Student: The target is isoform b of the putative UDP-glucuronosyltransferase ugt-50 from Caenorhabditis, possibly a single domain of it: MHYSQMRWMFFCLTALLHGSFIVNAAKILVYCPSISKSHVLLCSKYADLLHNAGHDTVLFIPSYSKLLDNYDGAKHAKVWRLHNVTEAYDTKLGTLANVMENSHIGFIDRLTFDADFWIDMCADLLGKLPEMQHIIDYKFDLVIYNEIDPCTPAIVRLFNIPKTVLLSSEAIMDKVAWNLGKPMTTFAES

The starting design is a 65-residue minibinder: NDKEELLLFLIFIEFLEEGLATKVERKMFEAFLKRFVKKNKKNKDPDIRKVYEKAKKVLEKEEKK

Predicted complex (target, then binder):
Amino acid sequence: MHYSQMRWMFFCLTALLHGSFIVNAAKILVYCPSISKSHVLLCSKYADLLHNAGHDTVLFIPSYSKLLDNYDGAKHAKVWRLHNVTEAYDTKLGTLANVMENSHIGFIDRLTFDADFWIDMCADLLGKLPEMQHIIDYKFDLVIYNEIDPCTPAIVRLFNIPKTVLLSSEAIMDKVAWNLGKPMTTFAES
Amino acid sequence: NDKEELLLFLIFIEFLEEGLATKVERKMFEAFLKRFVKKNKKNKDPDIRKVYEKAKKVLEKEEKK
């Protein structure tokens, strides 16, 4: 048996076993605006992990940073992009970072200090809603999100996604399984 | 994108009213809504007035908690 045939047979066998055990296989959206390279890489890592676990996983990267317009680290998960979301993310972020670098305020206070910046980015994304109809039509079961992104509530409501999981833990697989197996709506608890 | 911004604030209000926001999200949405209320105290645009009144109501309710 050739090495490539052995890999193919192993892949097919693991897919069949996952299909047999996955009663609650889900359509999972990993919501990942391109705010930084490290953020996109983290999103990509978890998207591939969830894909390899047998979920129908899409890494969605709306382009905030032009420098990261085609950047991701995903090797297995499907990647959906939205280009030209905003004109001035990199310029505005650089300006705000210079002001905030000399401040002693906490991270959450920094977000509220520059509230117009984050609200404007989200409003720009929502202005592209007609270009996102295919995401709505896909009917995702669960969204993976960053808690500090003010656009996630809009993604939840406008894409009609019933369940959410924070992107912040190595236990992401356990959190996903728990939420899929428990229809309770405790997503608002931190 | 004034229309999209108002929609976003309405969604924040809904999340606060329904208890859907995390502790971090609640602090963030309240801060955004307080800024919006302060900014639009005298704005007479009818769409802004509707969101303004809803924002004031939910912020008053959150203060009582």
């Amino acid at each position: 048996m050739h090495y490539s045939q052995m890999r193919w047979m192993f892949f097919c066998l693991t897919a069949l076993l996952h299909g047999s055990f996955i009663v609650n296989a889900a359509k999972i959206l990993v919501y990942c605006p391109s705010i930084s390279k490290s953020h996109v890489l983290l999103c990509s890592k978890y998207a591939d992990l969830l894909h390899n676990a047998g979920h129908d996983t899409v890494l969605f990267i709306p382009s905030y940073s032009k420098l990261l317009d085609n950047y991701d680290g995903a090797k297995h998960a499907k990647v959906w992009r939205l280009h030209n979301v905003t004109e001035a993310y990199d310029t505005k972020l650089g300006t705000l970072a210079n002001v905030m670098e000399n401040s002693h305020i906490g991270f959450i206070d920094r977000l509220t200090f520059d509230a117009d910046f984050w609200i404007d980015m989200c409003a720009d994304l929502l202005g592209k809603l007609p270009e996102m109809q295919h995401i709505i039509d896909y009917k995702f079961d669960l969204v993976i999100y960053n808690e500090i992104d003010p656009c996630t509530p809009a993604i939840v409501r406008l894409f009609n996604i019933p369940k959410t999981v924070l992107l912040s833990s190595e236990a992401i697989m356990d959190k996903v399984a728990w939420n899929l197996g428990k229809p309770m709506t405790t997503f608002a608890e931190s | 994108n004034d229309k999209e911004e108002l929609l976003l604030f309405l969604i924040f209000i809904e999340f606060l009213e329904e208890g859907l926001a995390t502790k971090v999200e609640r602090k963030m949405f309240e801060a955004f809504l307080k800024r919006f209320v302060k900014k639009n105290k005298k704005n007479k645009d009818p769409d802004i007035r509707k969101v303004y009144e809803k924002a004031k109501k939910v912020l008053e309710k959150e203060e009582k908690k």

How does it sit?

Tutor: Every structure and effect we discuss is a prediction, with no binding measurements behind it. Residues numbered above 100 here are the target's, and the rest are the binder's.

Helix 1 lays L7, L8, F9, I11, F12 and F15 across a largely nonpolar surface that includes the target's I119, C122, P153 and L158. Helix 2 adds M28, F29 and F32 around L111, A115, P150 and P153. E14 forms a salt bridge with the target's R157, while R35 and K39 pair with its D116. The starting design is our first reference, the design each mutant is built from and compared with.

Student: What happens with N1S, E5P and L7F?

Tutor: The modelled interface is about as good as before. At the N-terminus, S1 loses the hydrogen bond N1 makes to D124. In helix 1, P5 removes a negative charge near D120 and touches I119 and A123, while F7 meets L158 just as leucine does. Gains and losses may cancel, and the reference stays.

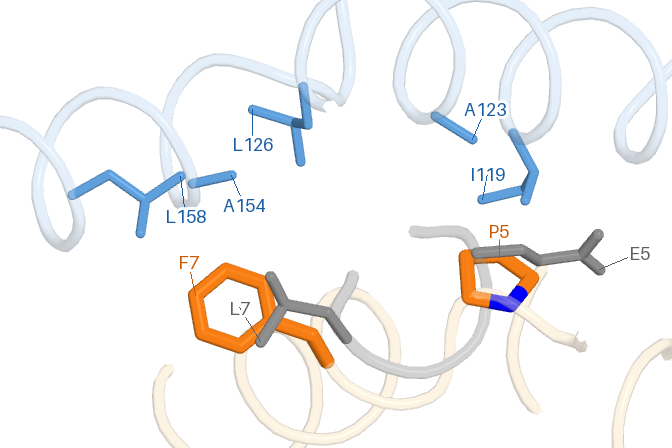
E5P and L7F near the target's I119, A123 and L158, with old side chains in gray, new ones in orange and target residues in blue. Only one of the repeated predictions is pictured each time, with dashes for its possible hydrogen bonds; the text goes by what most predictions agree on, which may be fewer bonds.

Student: And E5K?

Tutor: This mutation is predicted to strengthen binding. Glutamate sits close to the like-charged D120, whereas lysine forms a salt bridge with it and rests against I119 and A123. Turning repulsion into attraction is the likely reason. This mutant becomes the reference.

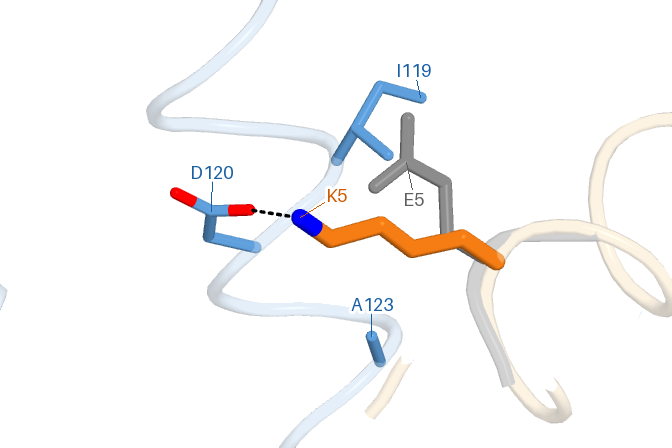
E5K with the target's I119, D120 and A123.

Student: What about F9Y, V24I and R35N?

Tutor: The modelled interface improves, and all three are carried forward. Y9 keeps phenylalanine's contact with I119. In helix 2, the larger I24 reaches F107 as well as I108 and E147. N35 trades arginine's salt bridge with D116 for a hydrogen bond and touches A115. Since they arrive together, none can take the credit alone.

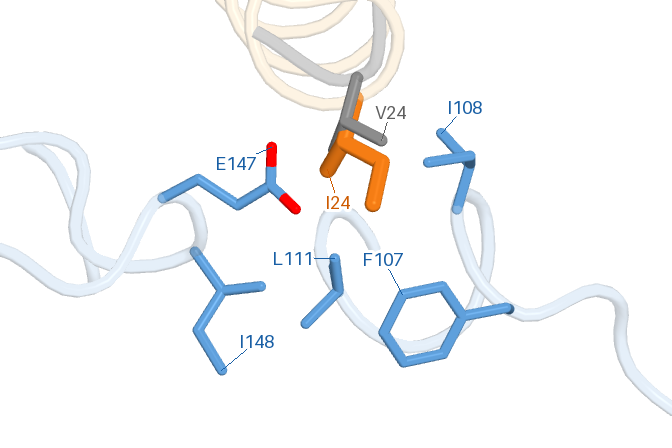
V24I among the target's F107, I108 and E147.

Student: How do E14Y and E25K fare?

Tutor: They are predicted to weaken binding greatly. Y14 still lies against R157 but has no charge for a salt bridge. In helix 2, K25 keeps glutamate's contact with Y145 but leaves E147, despite their opposite charges. T22 and I24 lose E147 too. Either disruption could contribute, and neither mutation is kept.

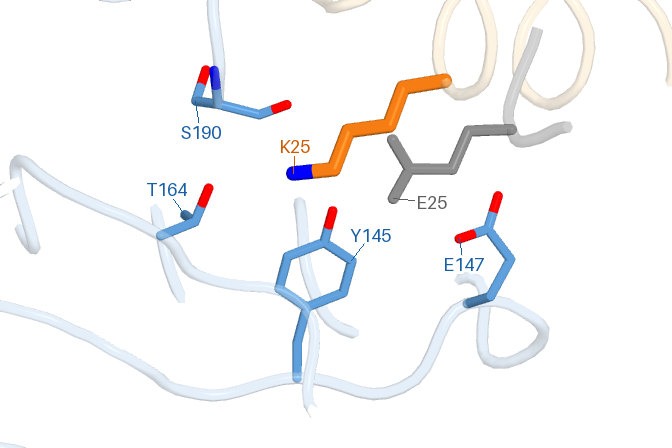
E25K near the target's Y145 and E147.

Student: Suppose we make Y9L, M28F and F32Y.

Tutor: The modelled interface deteriorates sharply. L9 no longer holds I119. F28 moves from methionine's partners, T112 and I148, to L111, A115, I119 and P150. Y32 retains only I119, giving up T112, A115, W118 and P150. The new ring at 28 may crowd position 32, or the hydroxyl may suit that nonpolar site poorly. We keep the reference.

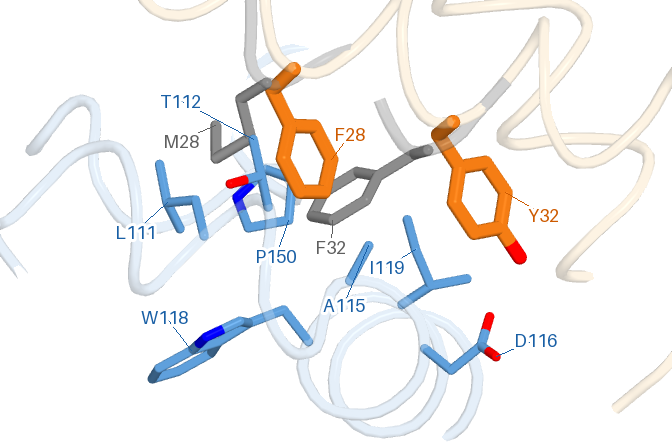
M28F and F32Y around the target's L111, A115, I119 and P150.

Student: What does E14W do?

Tutor: It is predicted to weaken binding, so E14 stays. Tryptophan finds no lasting contact, the salt bridge to R157 disappears, and I11 slips off P153 and R157. The backbone of L20 gains a hydrogen bond to R157, apparently too little to compensate. This suggests that the arginine is better served by an acid than by a large ring.

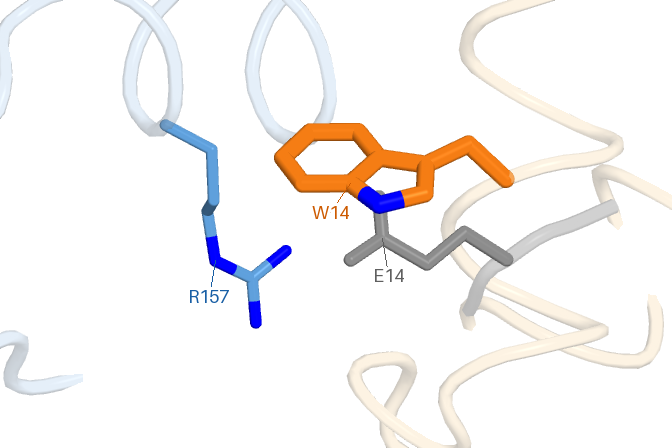
E14W beside the target's R157.

Student: And F29L?

Tutor: Predicted binding hardly changes. In helix 2, phenylalanine rests on P153, which leucine only grazes, and M28 and A31 lose T112. The ring seems dispensable here, but leucine offers no advantage, so F29 remains.

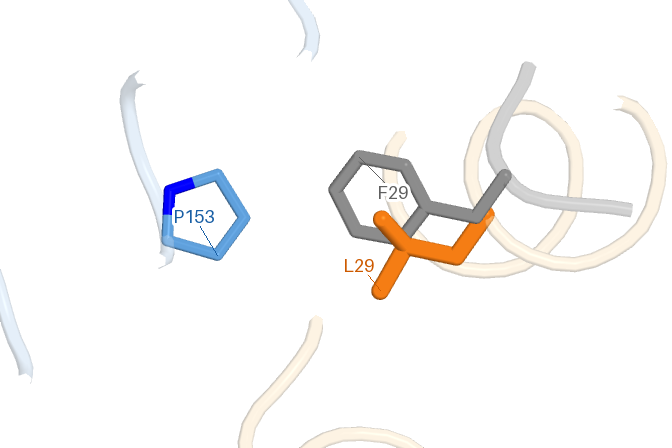
F29L beside the target's P153.

Student: What comes of F12Y with E60A?

Tutor: The modelled interface improves, giving a new reference. Y12 keeps phenylalanine's contacts with I119 and P150, adds P153, and hydrogen-bonds to the backbone of P150. A hydroxyl can suit a nonpolar patch when a backbone carbonyl is there to accept its hydrogen. Position 60, in helix 3, has no steady target contact either way. Tyrosine is thus the likelier cause, though this pair cannot prove it.

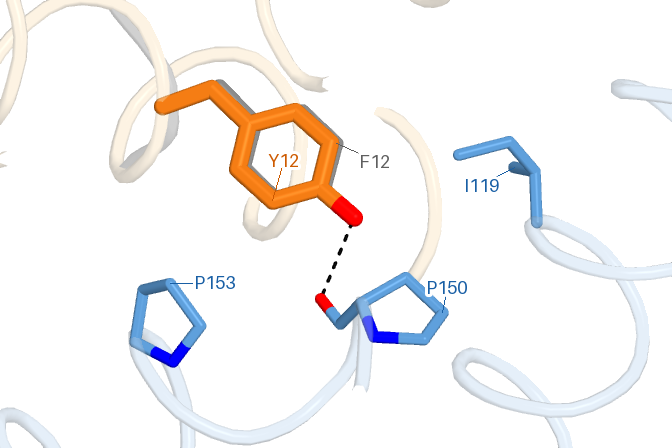
F12Y with the target's I119, P150 and P153.

Student: How about K27E?

Tutor: Binding is predicted to weaken, and K27 stays. Both side chains touch I108 from helix 2, so the local contact does not explain it. Elsewhere, M28 shifts from T112 to P150 and K5 loses packing against D120. Extra negative charge facing an acidic target might matter, but that is a guess.

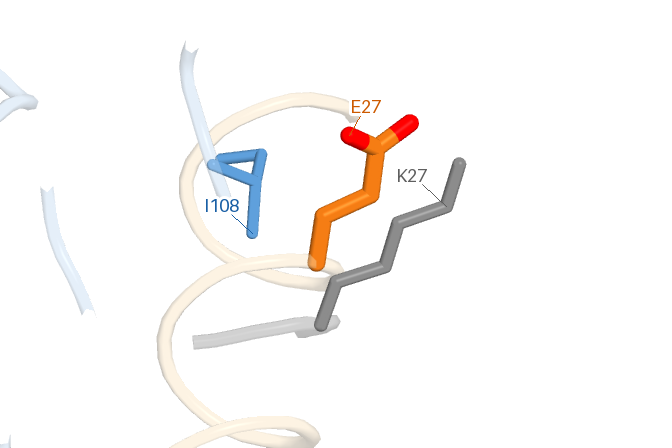
K27E beside the target's I108.

Student: What if K27E comes with E25Q and K44P?

Tutor: Together they leave predicted binding about level, and the reference stands. E27 still touches I108, Q25 keeps E147 but loses Y145, and loop position 44 stays off the target. Removing the charge at 25 might offset the acid at 27, although proline could also contribute. The cost of E27 appears to depend on its context.

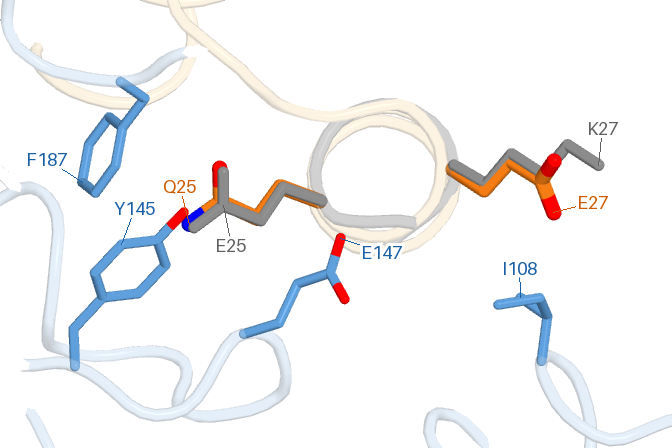
E25Q and K27E near the target's I108, Y145 and E147.

Student: What happens with M28W and F29W?

Tutor: The modelled interface deteriorates, so neither is adopted. W28 keeps T112 and I148 and spreads onto L111, W118, E147, D149 and P150, while W29 stays on P153. Meanwhile Y12 loses packing on P150, F32 loses T112, and E25 lies close to the like-charged E147. The bulky rings may gain their contacts at their neighbours' expense.

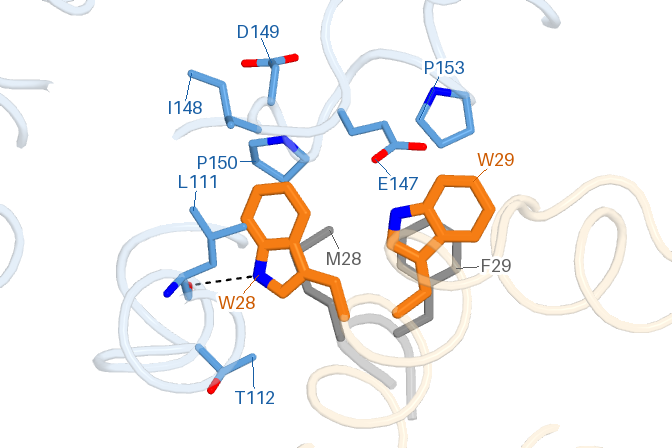
M28W and F29W among the target's L111, T112, I148, P150 and P153.

Student: And E25Q by itself?

Tutor: It makes no appreciable difference to predicted binding and is not carried forward. Glutamine leaves Y145 and E147 for F187, while T22 gains packing on E147. Position 25 apparently needs neither its charge nor those particular partners.

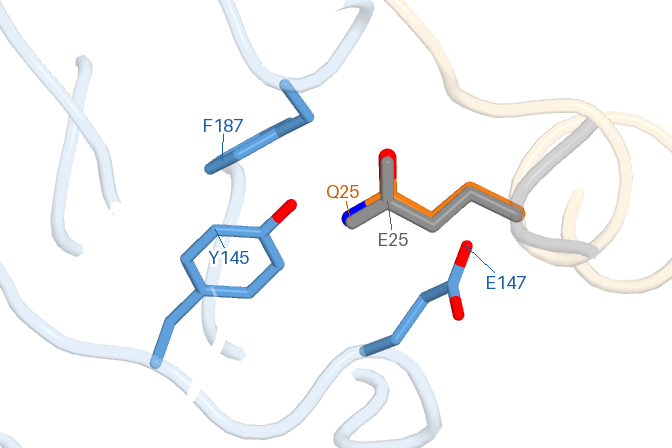
E25Q with the target's Y145, E147 and F187.

Student: What does Y12M do?

Tutor: It is predicted to weaken binding. Methionine touches only P150, losing I119, P153 and the backbone hydrogen bond. T22 and E25 also let go of E147. Y12 stays, and its ring and hydroxyl together seem to fit better than a flexible nonpolar chain.

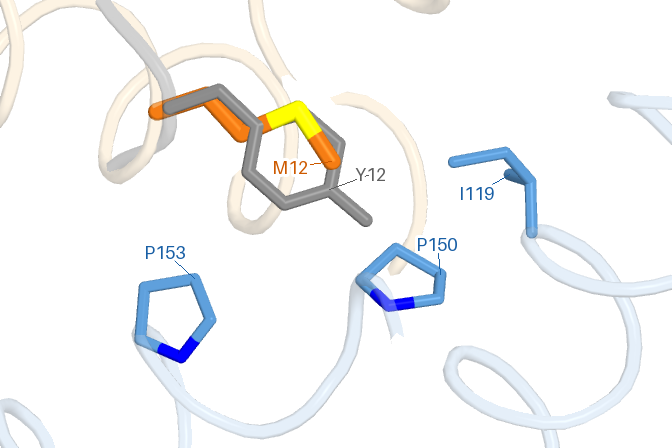
Y12M near the target's I119, P150 and P153.

Student: What about E14Y, F15R and M28E?

Tutor: The modelled interface deteriorates severely, and the reference holds. The binder has no reliable placement, so new contacts cannot be described. In the reference, E14 pairs with R157, F15 covers P153 and V156, and M28 meets T112 and I148. Removing a salt bridge while putting charges on largely nonpolar sites plausibly explains the loss.

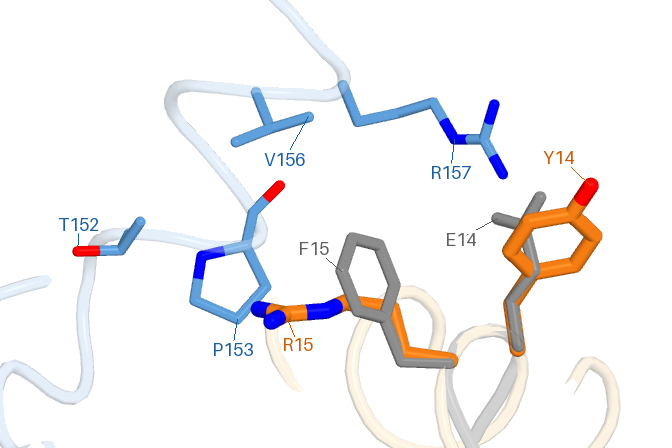
E14Y and F15R laid onto the reference's pose, near the target's P153, V156 and R157.

Student: How do N1V and T22K fare?

Tutor: The pair is predicted to weaken binding and is dropped. Valine loses N1's hydrogen bonds to D124 and the backbone of A123. In the loop after helix 1, K22 exchanges threonine's hydrogen bond to E147 for one to T164 and touches L166, while I24 and E25 lose E147. Lysine does not pair with that nearby acid, and either site could account for the decline.

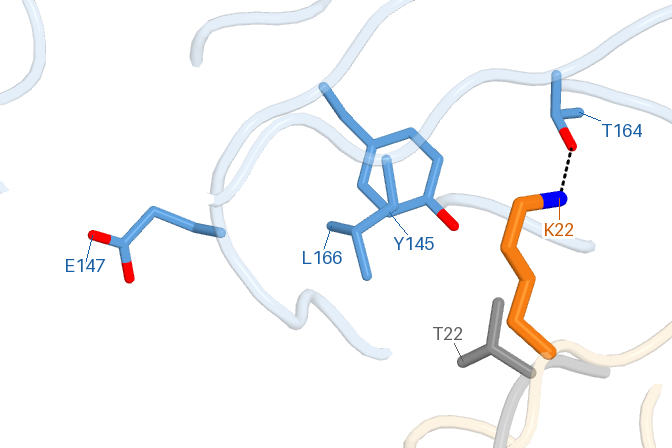
T22K with the target's E147, T164 and L166.

Student: And N1K, Y12A and A31L?

Tutor: The modelled interface deteriorates, leaving the reference in place. K1 replaces asparagine's hydrogen bonds with a salt bridge to D124, and L31 in helix 2 touches A115 instead of T112. A12 loses all of tyrosine's contacts. Given the Y12M result, that vacancy is the likeliest cause, and it could mask any benefit from K1.

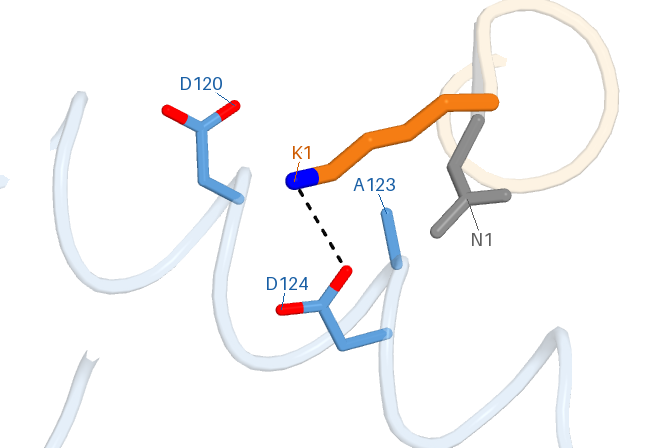
N1K near the target's D120, A123 and D124.

Student: What does F32I do?

Tutor: This mutation is predicted to weaken binding by a wide margin, so F32 is retained. Isoleucine keeps A115 and I119 but loses T112, W118 and P150. N35 and K39 also lose packing on A115 and D116, respectively. Being hydrophobic seems insufficient here, since a short, branched side chain cannot span the site as the flat ring does.

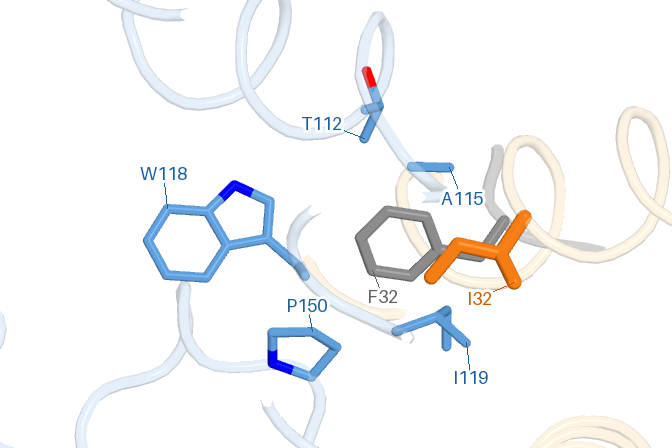
F32I among the target's T112, A115, W118, I119 and P150.

Student: And I24V?

Tutor: Predicted binding is essentially unchanged, and I24 stays. In this background both side chains touch only E147. The extra carbon seems to matter little, which hints that the earlier three-mutation gain owes more to F9Y or R35N.

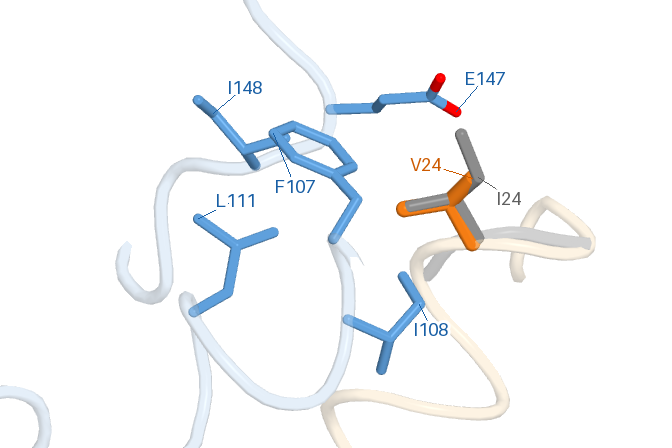
I24V near the target's F107, I108 and E147.

Student: Which design is best overall?

Tutor: The reference carrying E5K, F9Y, F12Y, V24I, R35N and E60A. Its interface is modelled with confidence, and it is predicted to bind far better than the starting design.

Its sequence is: NDKEKLLLYLIYIEFLEEGLATKIERKMFEAFLKNFVKKNKKNKDPDIRKVYEKAKKVLAKEEKK

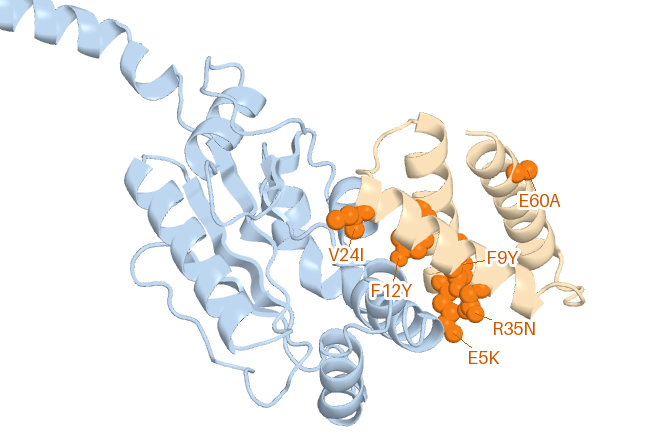
The whole final complex, with the target in pale blue, the binder in pale orange and side chains that differ from the start as orange spheres.

Student: So what does this target want from a binder?

Tutor: The predictions favor two helices covering the nonpolar surface around the target's I119, P150 and P153. The clearest preferences are phenylalanine at 32, spanning T112 to P150, and tyrosine at 12, bonding to the P150 backbone. L8, Y9, I11, F15 and M28 complete that packing, though they are not tested individually.

Around this core, the predictions favor complementary charges: lysine at 5 for D120 and glutamate at 14 for R157. N1, T22, N35 and K39 supply further polar contacts with D124, E147 and D116. Positions 24, 25 and 29 tolerate conservative changes.

They disfavor giving up the ring at 12 or 32, replacing the acid at 14 with an aromatic residue, and placing an acid at 27 without other changes. Combinations that put bulky rings at 28, or charges at 15 and 28, also fare poorly. A new contact seems most useful when it leaves the neighbouring ones intact.